Nanobody design against UPF0235 protein EOP61_35650

Target, from Sphingomonadales (possibly one domain of the protein): MTAWSIVPDGITLAVRASPKAGRDWLTVKLTAAPSDGAANHALVRLLARSLGVAKRDVTLASGATSRLKRLHISGDPATLAAALTRITEGKA

Starting nanobody: QVQLQESGGGLVQPGGSLRLSCAASGSLSSFLLVGWYRQAPGKQRELVAAISLFGMTLYADSVKGRFTISRDNAKNTVYLQMNSLKPEDTAVYYCTAILRDDTRQYWGQGTQVTVSS

In silico complex, binder last:
């Protein structure tokens, strides 16, 4: 339903690799080719940097070959939610 | 420095309601995120609800539909309305905040909520 959810050990994110953004999805523009593991690796690195977490704390939960991907991010949920808010709501 | 003061805890019967308040020493417009954690005896703290500066709300699945977080900028206060309370909601509830300009997380002292017959 929403782009992100609280889970016991972090949050989950729904991400769309697309030129259009939706309220239920975070849209991420990738410089890597969209069709393979390079795009997934680039996404993981981008999110880890943006959220200030280690790459190992960001894992692809589903959508390895899809534009619609779900990621799990390990960490304190409030800290992660704040970091994500800076990314999404600071892009006015 | 940010100071957070919780109030509104207490003893309530199952099915009852409580409203927790978190009063902040600074303006709520400085707070990127305000949330409520709870900790039951022998358990880790868990985030139950959060509200962003821009009005986005998040809830743990265990409280979705029963708890509502809100903010009142005029009173510089964040509320947690807790309805349909269950014994498993028994915990110390902590207000927490993260500022726009600071990654540091601030905590209140906690308020006890006990749901029991």
């Amino acid at each position: 339903m929403t782009a992100w959810s609280i889970v016991p050990d972090g949050i989950t994110l729904a991400v769309r690799a697309s030129p259009k953004a939706g309220r239920d999805w975070l849209t991420v523009k990738l410089t890597a080719a969209p069709s393979d593991g390079a795009a997934n690796h680039a996404l993981v690195r981008l999110l880890a940097r943006s959220l200030g977490v280690a790459k190992r704390d960001v894992t692809l939960a589903s959508g390895a070959t899809s534009r619609l991907k779900r990621l799990h991010i390990s960490g304190d949920p409030a800290t992660l939610a704040a970091a994500l808010t800076r990314i999404t709501e600071g892009k006015a | 420095q940010v100071q957070l003061q919780e109030s509104g805890g207490g003893l309530v019967q199952p099915g009852g309601s409580l409203r927790l308040s978190c009063a902040a020493s600074g303006s709520l417009s400085s707070f990127l995120l305000v949330g409520w954690y709870r900790q039951a005896p022998g358990k880790q703290r868990e985030l139950v609800a959060a509200i962003s500066l821009f009005g986005m709300t998040l809830y743990a699945d265990s409280v979705k539909g029963r708890f509502t977080i809100s903010r009142d900028n005029a009173k510089n206060t964040v509320y947690l309305q807790m309805n349909s309370l269950k014994p498993e909601d028994t915990a110390v509830y902590y207000c927490t905040a993260i500022l726009r300009d600071d990654t540091r997380q601030y905590w209140g002292q906690g308020t006890q909520v006990t749901v029991s017959s």

The site combined a helix, running through target A78 to R86, with a strand carrying target W4 and I6. Binder L32, L33, F54 and I98 lay along the helix and the loop after it, while binder L47, M56 and L58 met the strand. Binder Y37 hydrogen-bonded to target D76 and the A78 backbone, binder Q105 to target T79, and the backbones of binder L99 and D102 to target R86.

All structures and outcomes here were computed, not measured. Numbering is sequential along each chain rather than by an antibody scheme. Every edit was in the binder, and each mutant was built from and compared with the current lead, initially the starting nanobody.

1. R100Q, in CDR3, was probably a neutral change. Arginine and glutamine both only grazed target R86, suggesting that the positive charge contributed little. The edit was not kept.

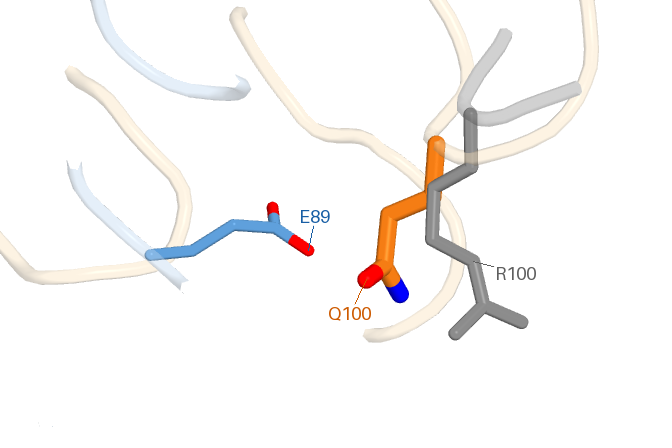
R100Q near target E89, with the old side chain gray, the new one orange and target residues blue. Dashes in these pictures mark polar contacts in a single prediction; a bond that most other predictions lack is treated as absent in the text.

2. The Y59L mutant, in CDR2, was predicted to keep its affinity. Either side chain made only marginal contact with target I6. Binder Q105 lost its hydrogen bond to target T79 at no apparent cost. The current lead stayed.

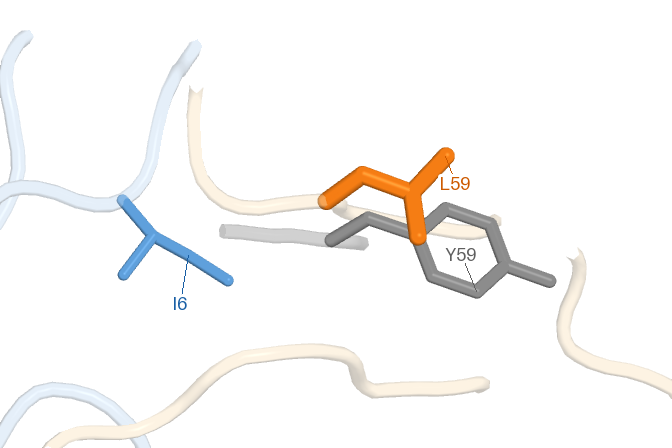
Y59L beside target I6.

3. Y59F was predicted to be neutral for binding. Removing the hydroxyl left the same faint contact with target I6. With the leucine result, this suggested that neither hydroxyl nor ring mattered much here. The edit was set aside.

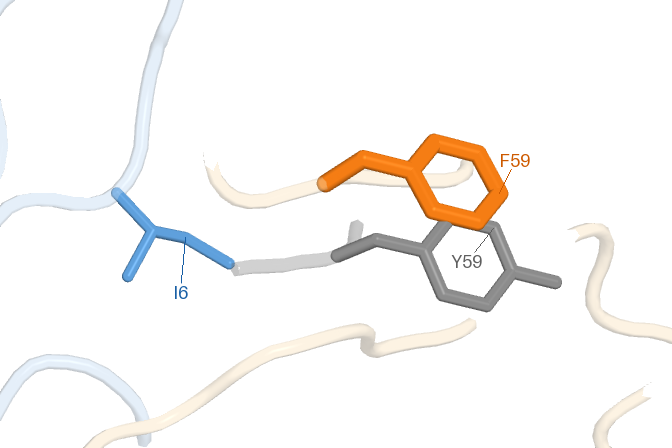
Y59F beside target I6.

4. With I98Y and Q105Y in CDR3, the binder was expected to bind less strongly. Binder I98 had rested on target A82, and Q105 had bonded to target T79. The mutant could not be placed reliably, so its contacts were unknown. Two large rings may have crowded the helix, but neither could be blamed alone, and both were dropped.

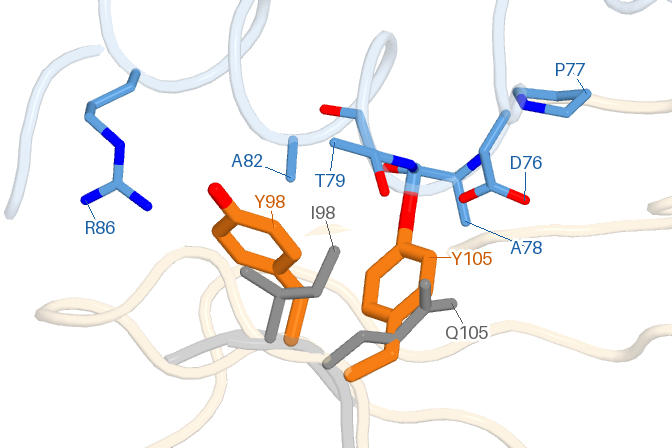
I98Y and Q105Y with target D76, A78, T79, A82 and R86.

5. When R100P and T103E were applied in CDR3, predicted binding weakened. Both original residues had only brushed target R86, and the mutant's pose was uncertain, so contacts did not explain the loss. Proline may have constrained a loop that bonded to the target through its backbone. Neither edit was kept.

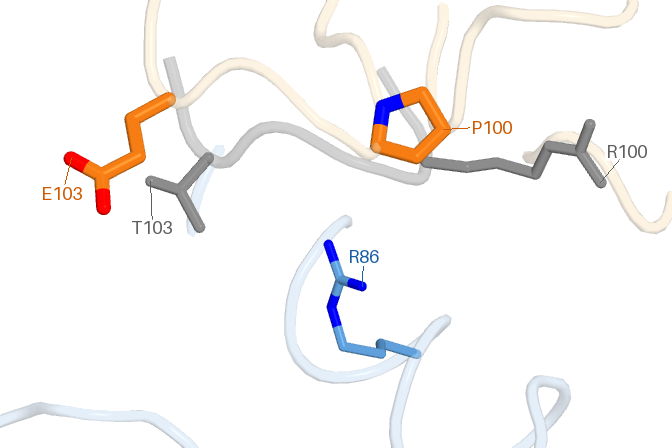
R100P and T103E near target R86.

6. Taking on L32I, F54Y and D102N gave a predicted improvement in binding. In CDR1, I32 covered target A82, T85 and R86 as leucine had. In CDR2, Y54 kept the contacts with target T85 and E89 and also reached G90. In CDR3, N102 retained the backbone bond to target R86, while binder Q105 lost its bond to target T79. Tyrosine's longer reach may have helped, but no edit was isolated. This mutant became the current lead.

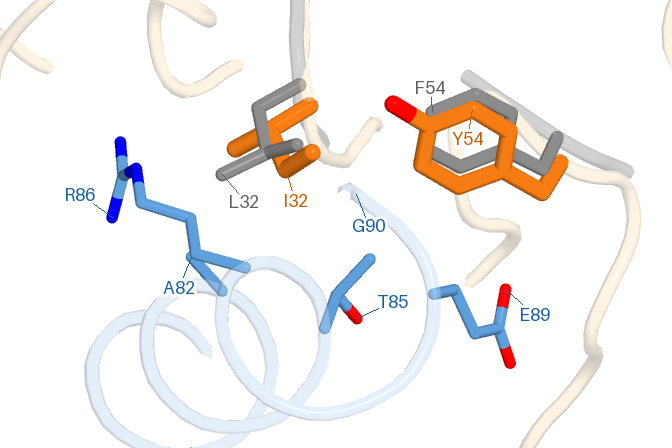
L32I and F54Y against target A82, T85, R86, E89 and G90.

7. Y54I with N102W probably made a much worse binder. Binder Y54 had covered target T85, E89 and G90, and the N102 backbone had bonded to target R86. No dependable pose emerged. Losing the broad ring at 54, adding bulk at 102, or both could have been responsible. The pair was discarded.

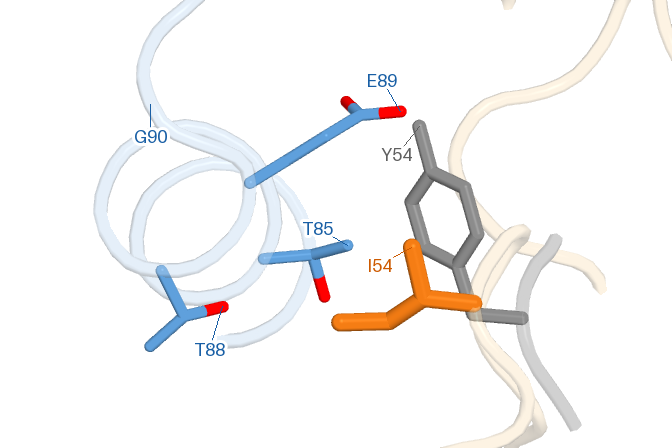
Y54I with target T85, T88, E89 and G90.

8. The I32H, M56H and Y59E mutant was predicted to lose much of its affinity. In the current lead, binder I32 lay on the helix, M56 lay on target T2 and W4, and Y59 grazed target I6. Making all three more polar may have cost hydrophobic contact, though the pose was too uncertain to tell. None was carried forward.

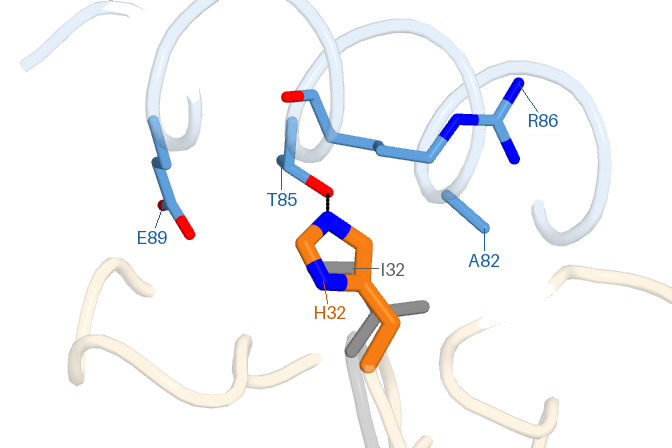
I32H with target A82, T85, R86 and E89.

9. Together, I32P, Y54D and R100S were predicted to be highly detrimental to binding. They replaced two residues lying against the target and one whose backbone, in the current lead, bonded to target R86. The model found no convincing placement. Proline could have distorted CDR1, and aspartate could have been repelled by target E89. The current lead was unchanged.

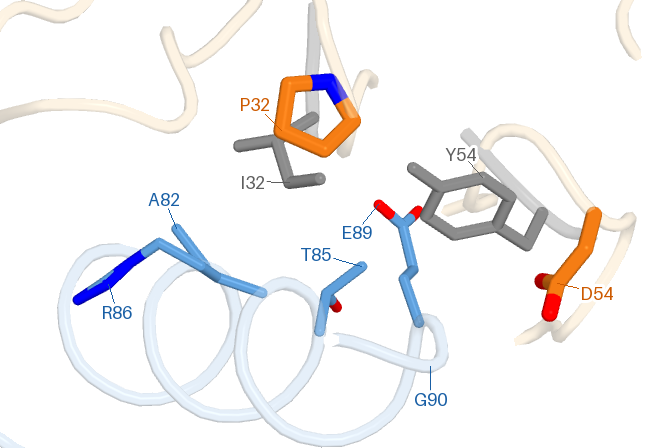
I32P and Y54D with target A82, T85, R86, E89 and G90.

10. Edited by S52D, Y54F and L99S, the binder was expected to bind less strongly. In CDR2, D52 packed against and hydrogen-bonded to target T85, which serine had hardly reached. However, F54 lacked tyrosine's contact with target G90, and S99 lost leucine's backbone bond to target R86. Binder N102 also exchanged its bond to that arginine for simple packing. The new hydrogen bond did not rescue the combination, which was dropped.

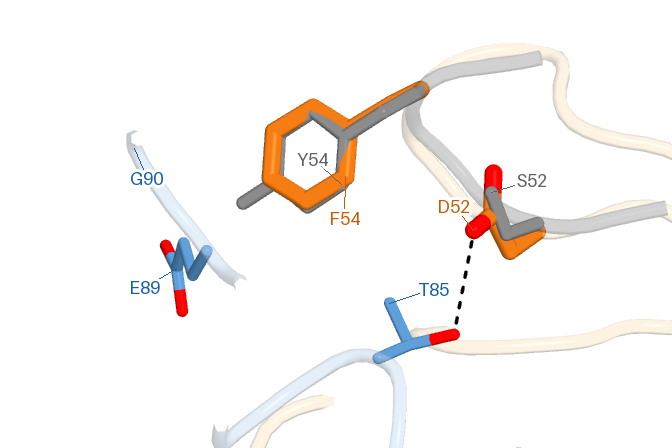
S52D and Y54F with target T85, E89 and G90.

11. When I32Y was applied, predicted binding weakened. Tyrosine still met target A82 and R86 but lost T85, and the backbones of binder L99 and N102 both lost their bonds to target R86. The ring probably fitted the helix less well than a compact aliphatic side chain and disturbed CDR3. I32 was retained.

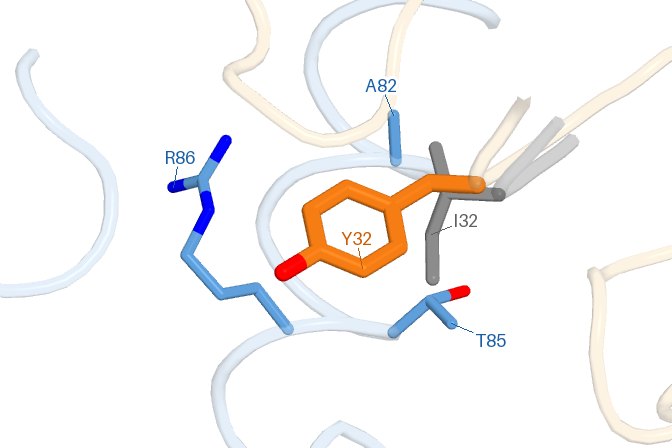
I32Y against target A82, T85 and R86.

12. Taking on L58N in CDR2 brought a predicted improvement in binding. Asparagine preserved leucine's packing against target W4 and I6 and added hydrogen bonds to target T2 and the W4 backbone. Binder M56 lost contact with target W4. An amide of about leucine's size probably suited this spot because the strand offered polar partners beside its hydrophobic side chains. This mutant became the current lead.

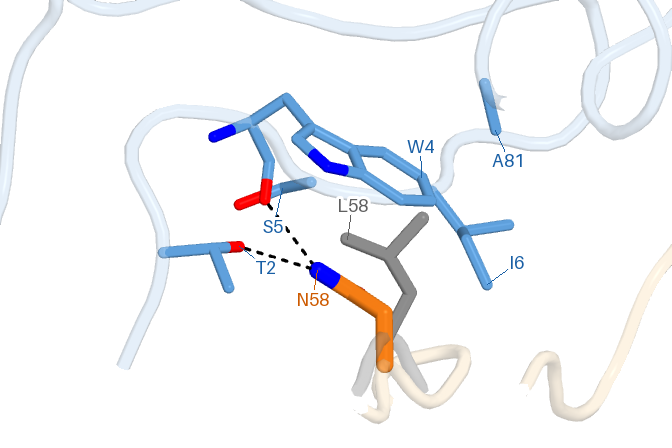
L58N with target T2, W4, S5, I6 and A81.

13. L33E, N58K and Y59F together probably made a much worse binder. In CDR1, L33 had covered target A78, A81 and A82, while binder N58 had bonded to the strand and Y59 had skimmed target I6. The mutant's placement was unreliable. Y59F had been neutral earlier, so suspicion fell on the charge facing the alanines, the loss of the amide, or both. All three edits were dropped.

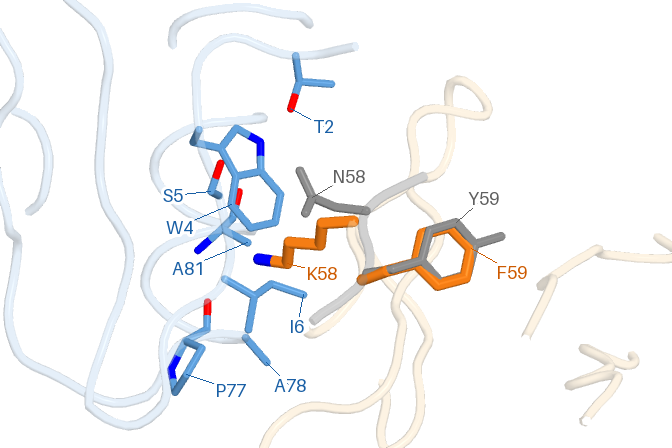
N58K and Y59F, laid onto the earlier design's pose, with target T2, W4, I6, P77, A78 and A81.

14. The S52T and T103M mutant was predicted to gain affinity. Binder T52, with its extra methyl, settled against target T85. Binder M103 spread across target A82, A83 and R86, where threonine had only brushed R86. The backbone bonds from binder L99 and N102 to target R86 disappeared, so added packing seemed to outweigh them, although neither edit could be credited separately. This mutant became the current lead.

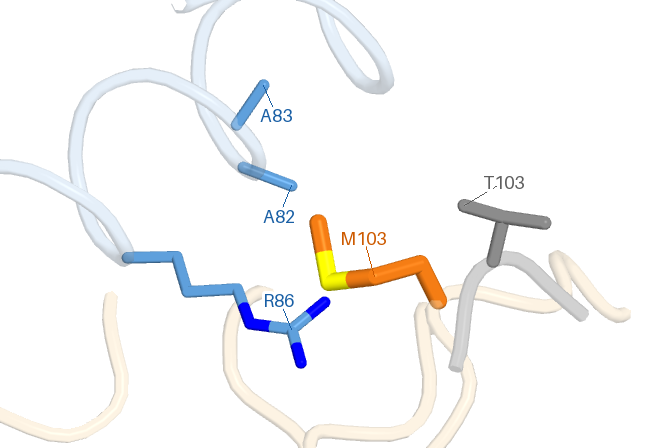
T103M against target A82, A83 and R86.

15. N58F was predicted to be highly detrimental to binding. Phenylalanine still lay against target W4 and I6 but lost both hydrogen bonds, and binder M56 shifted from target T2 to W4. Leucine and phenylalanine had each fared worse than asparagine, which pointed to those bonds as important, with the ring's bulk a possible further cost. N58 was retained.

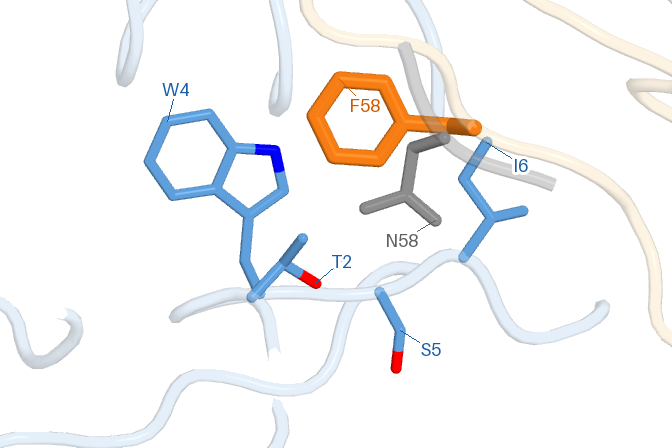
N58F with target T2, W4, S5 and I6.

16. With M56H and D101E, the binder was expected to bind about as strongly. Binder H56 traded methionine's contact with target T2 for packing and a hydrogen bond at the target G90 backbone. Neither acid at CDR3 position 101 touched the target consistently, and binder M103 lost target A83. Gains and losses may have cancelled, and the current lead stayed.

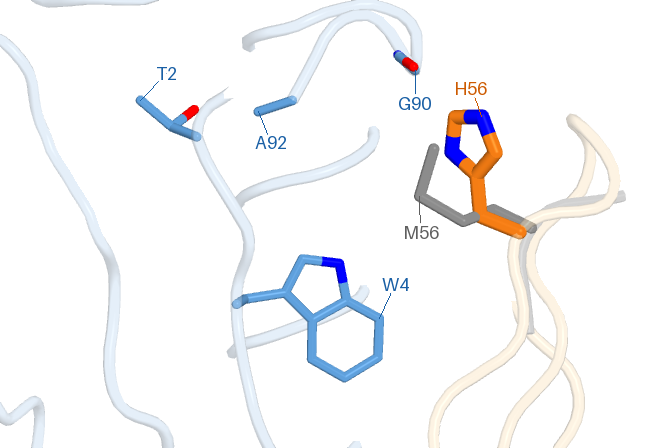
M56H with target T2, W4, G90 and A92.

The best design was mutant 14, carrying L32I, S52T, F54Y, L58N, D102N and T103M. It was predicted to bind far better than the start, with a confidently modelled interface.

Final nanobody: QVQLQESGGGLVQPGGSLRLSCAASGSLSSFILVGWYRQAPGKQRELVAAITLYGMTNYADSVKGRFTISRDNAKNTVYLQMNSLKPEDTAVYYCTAILRDNMRQYWGQGTQVTVSS

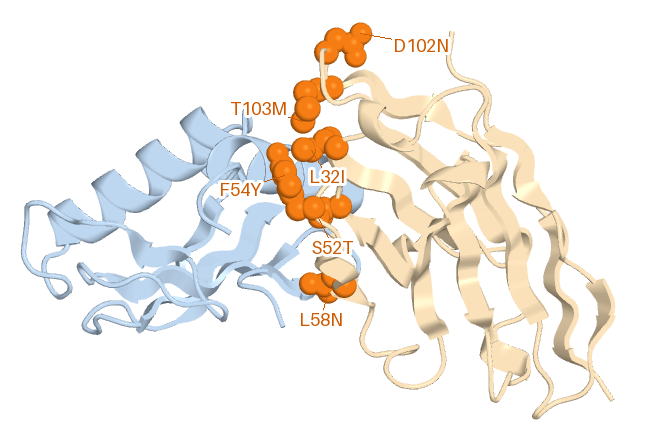
The final complex, with the target pale blue, the binder pale orange and side chains that differ from the start as orange spheres.

The predictions favored a largely nonpolar surface against the target's alanine-rich helix: binder I32 on target A82 and T85, binder L33 and I98 around target A78 and A82, and binder L47 between target I6, P77 and A78. Binder T52, Y54 and M103 extended this coverage, though each arrived with other edits. At the target strand, the predictions favored a small amide, binder N58, able to pack and hydrogen-bond at once. Binder Y37 supplied bonds to target D76 and A78 but was never varied, while the bonds to target T79 and R86 could be lost in improved designs.

Binder positions 56, 59, 100 and 101 tolerated some substitutions. The clearest things to avoid were tyrosine at 32 and phenylalanine at 58. Combinations that introduced proline, added bulky rings to CDR3, or put charges at 33, 54 or 58 were also disfavored, without any single edit being shown responsible.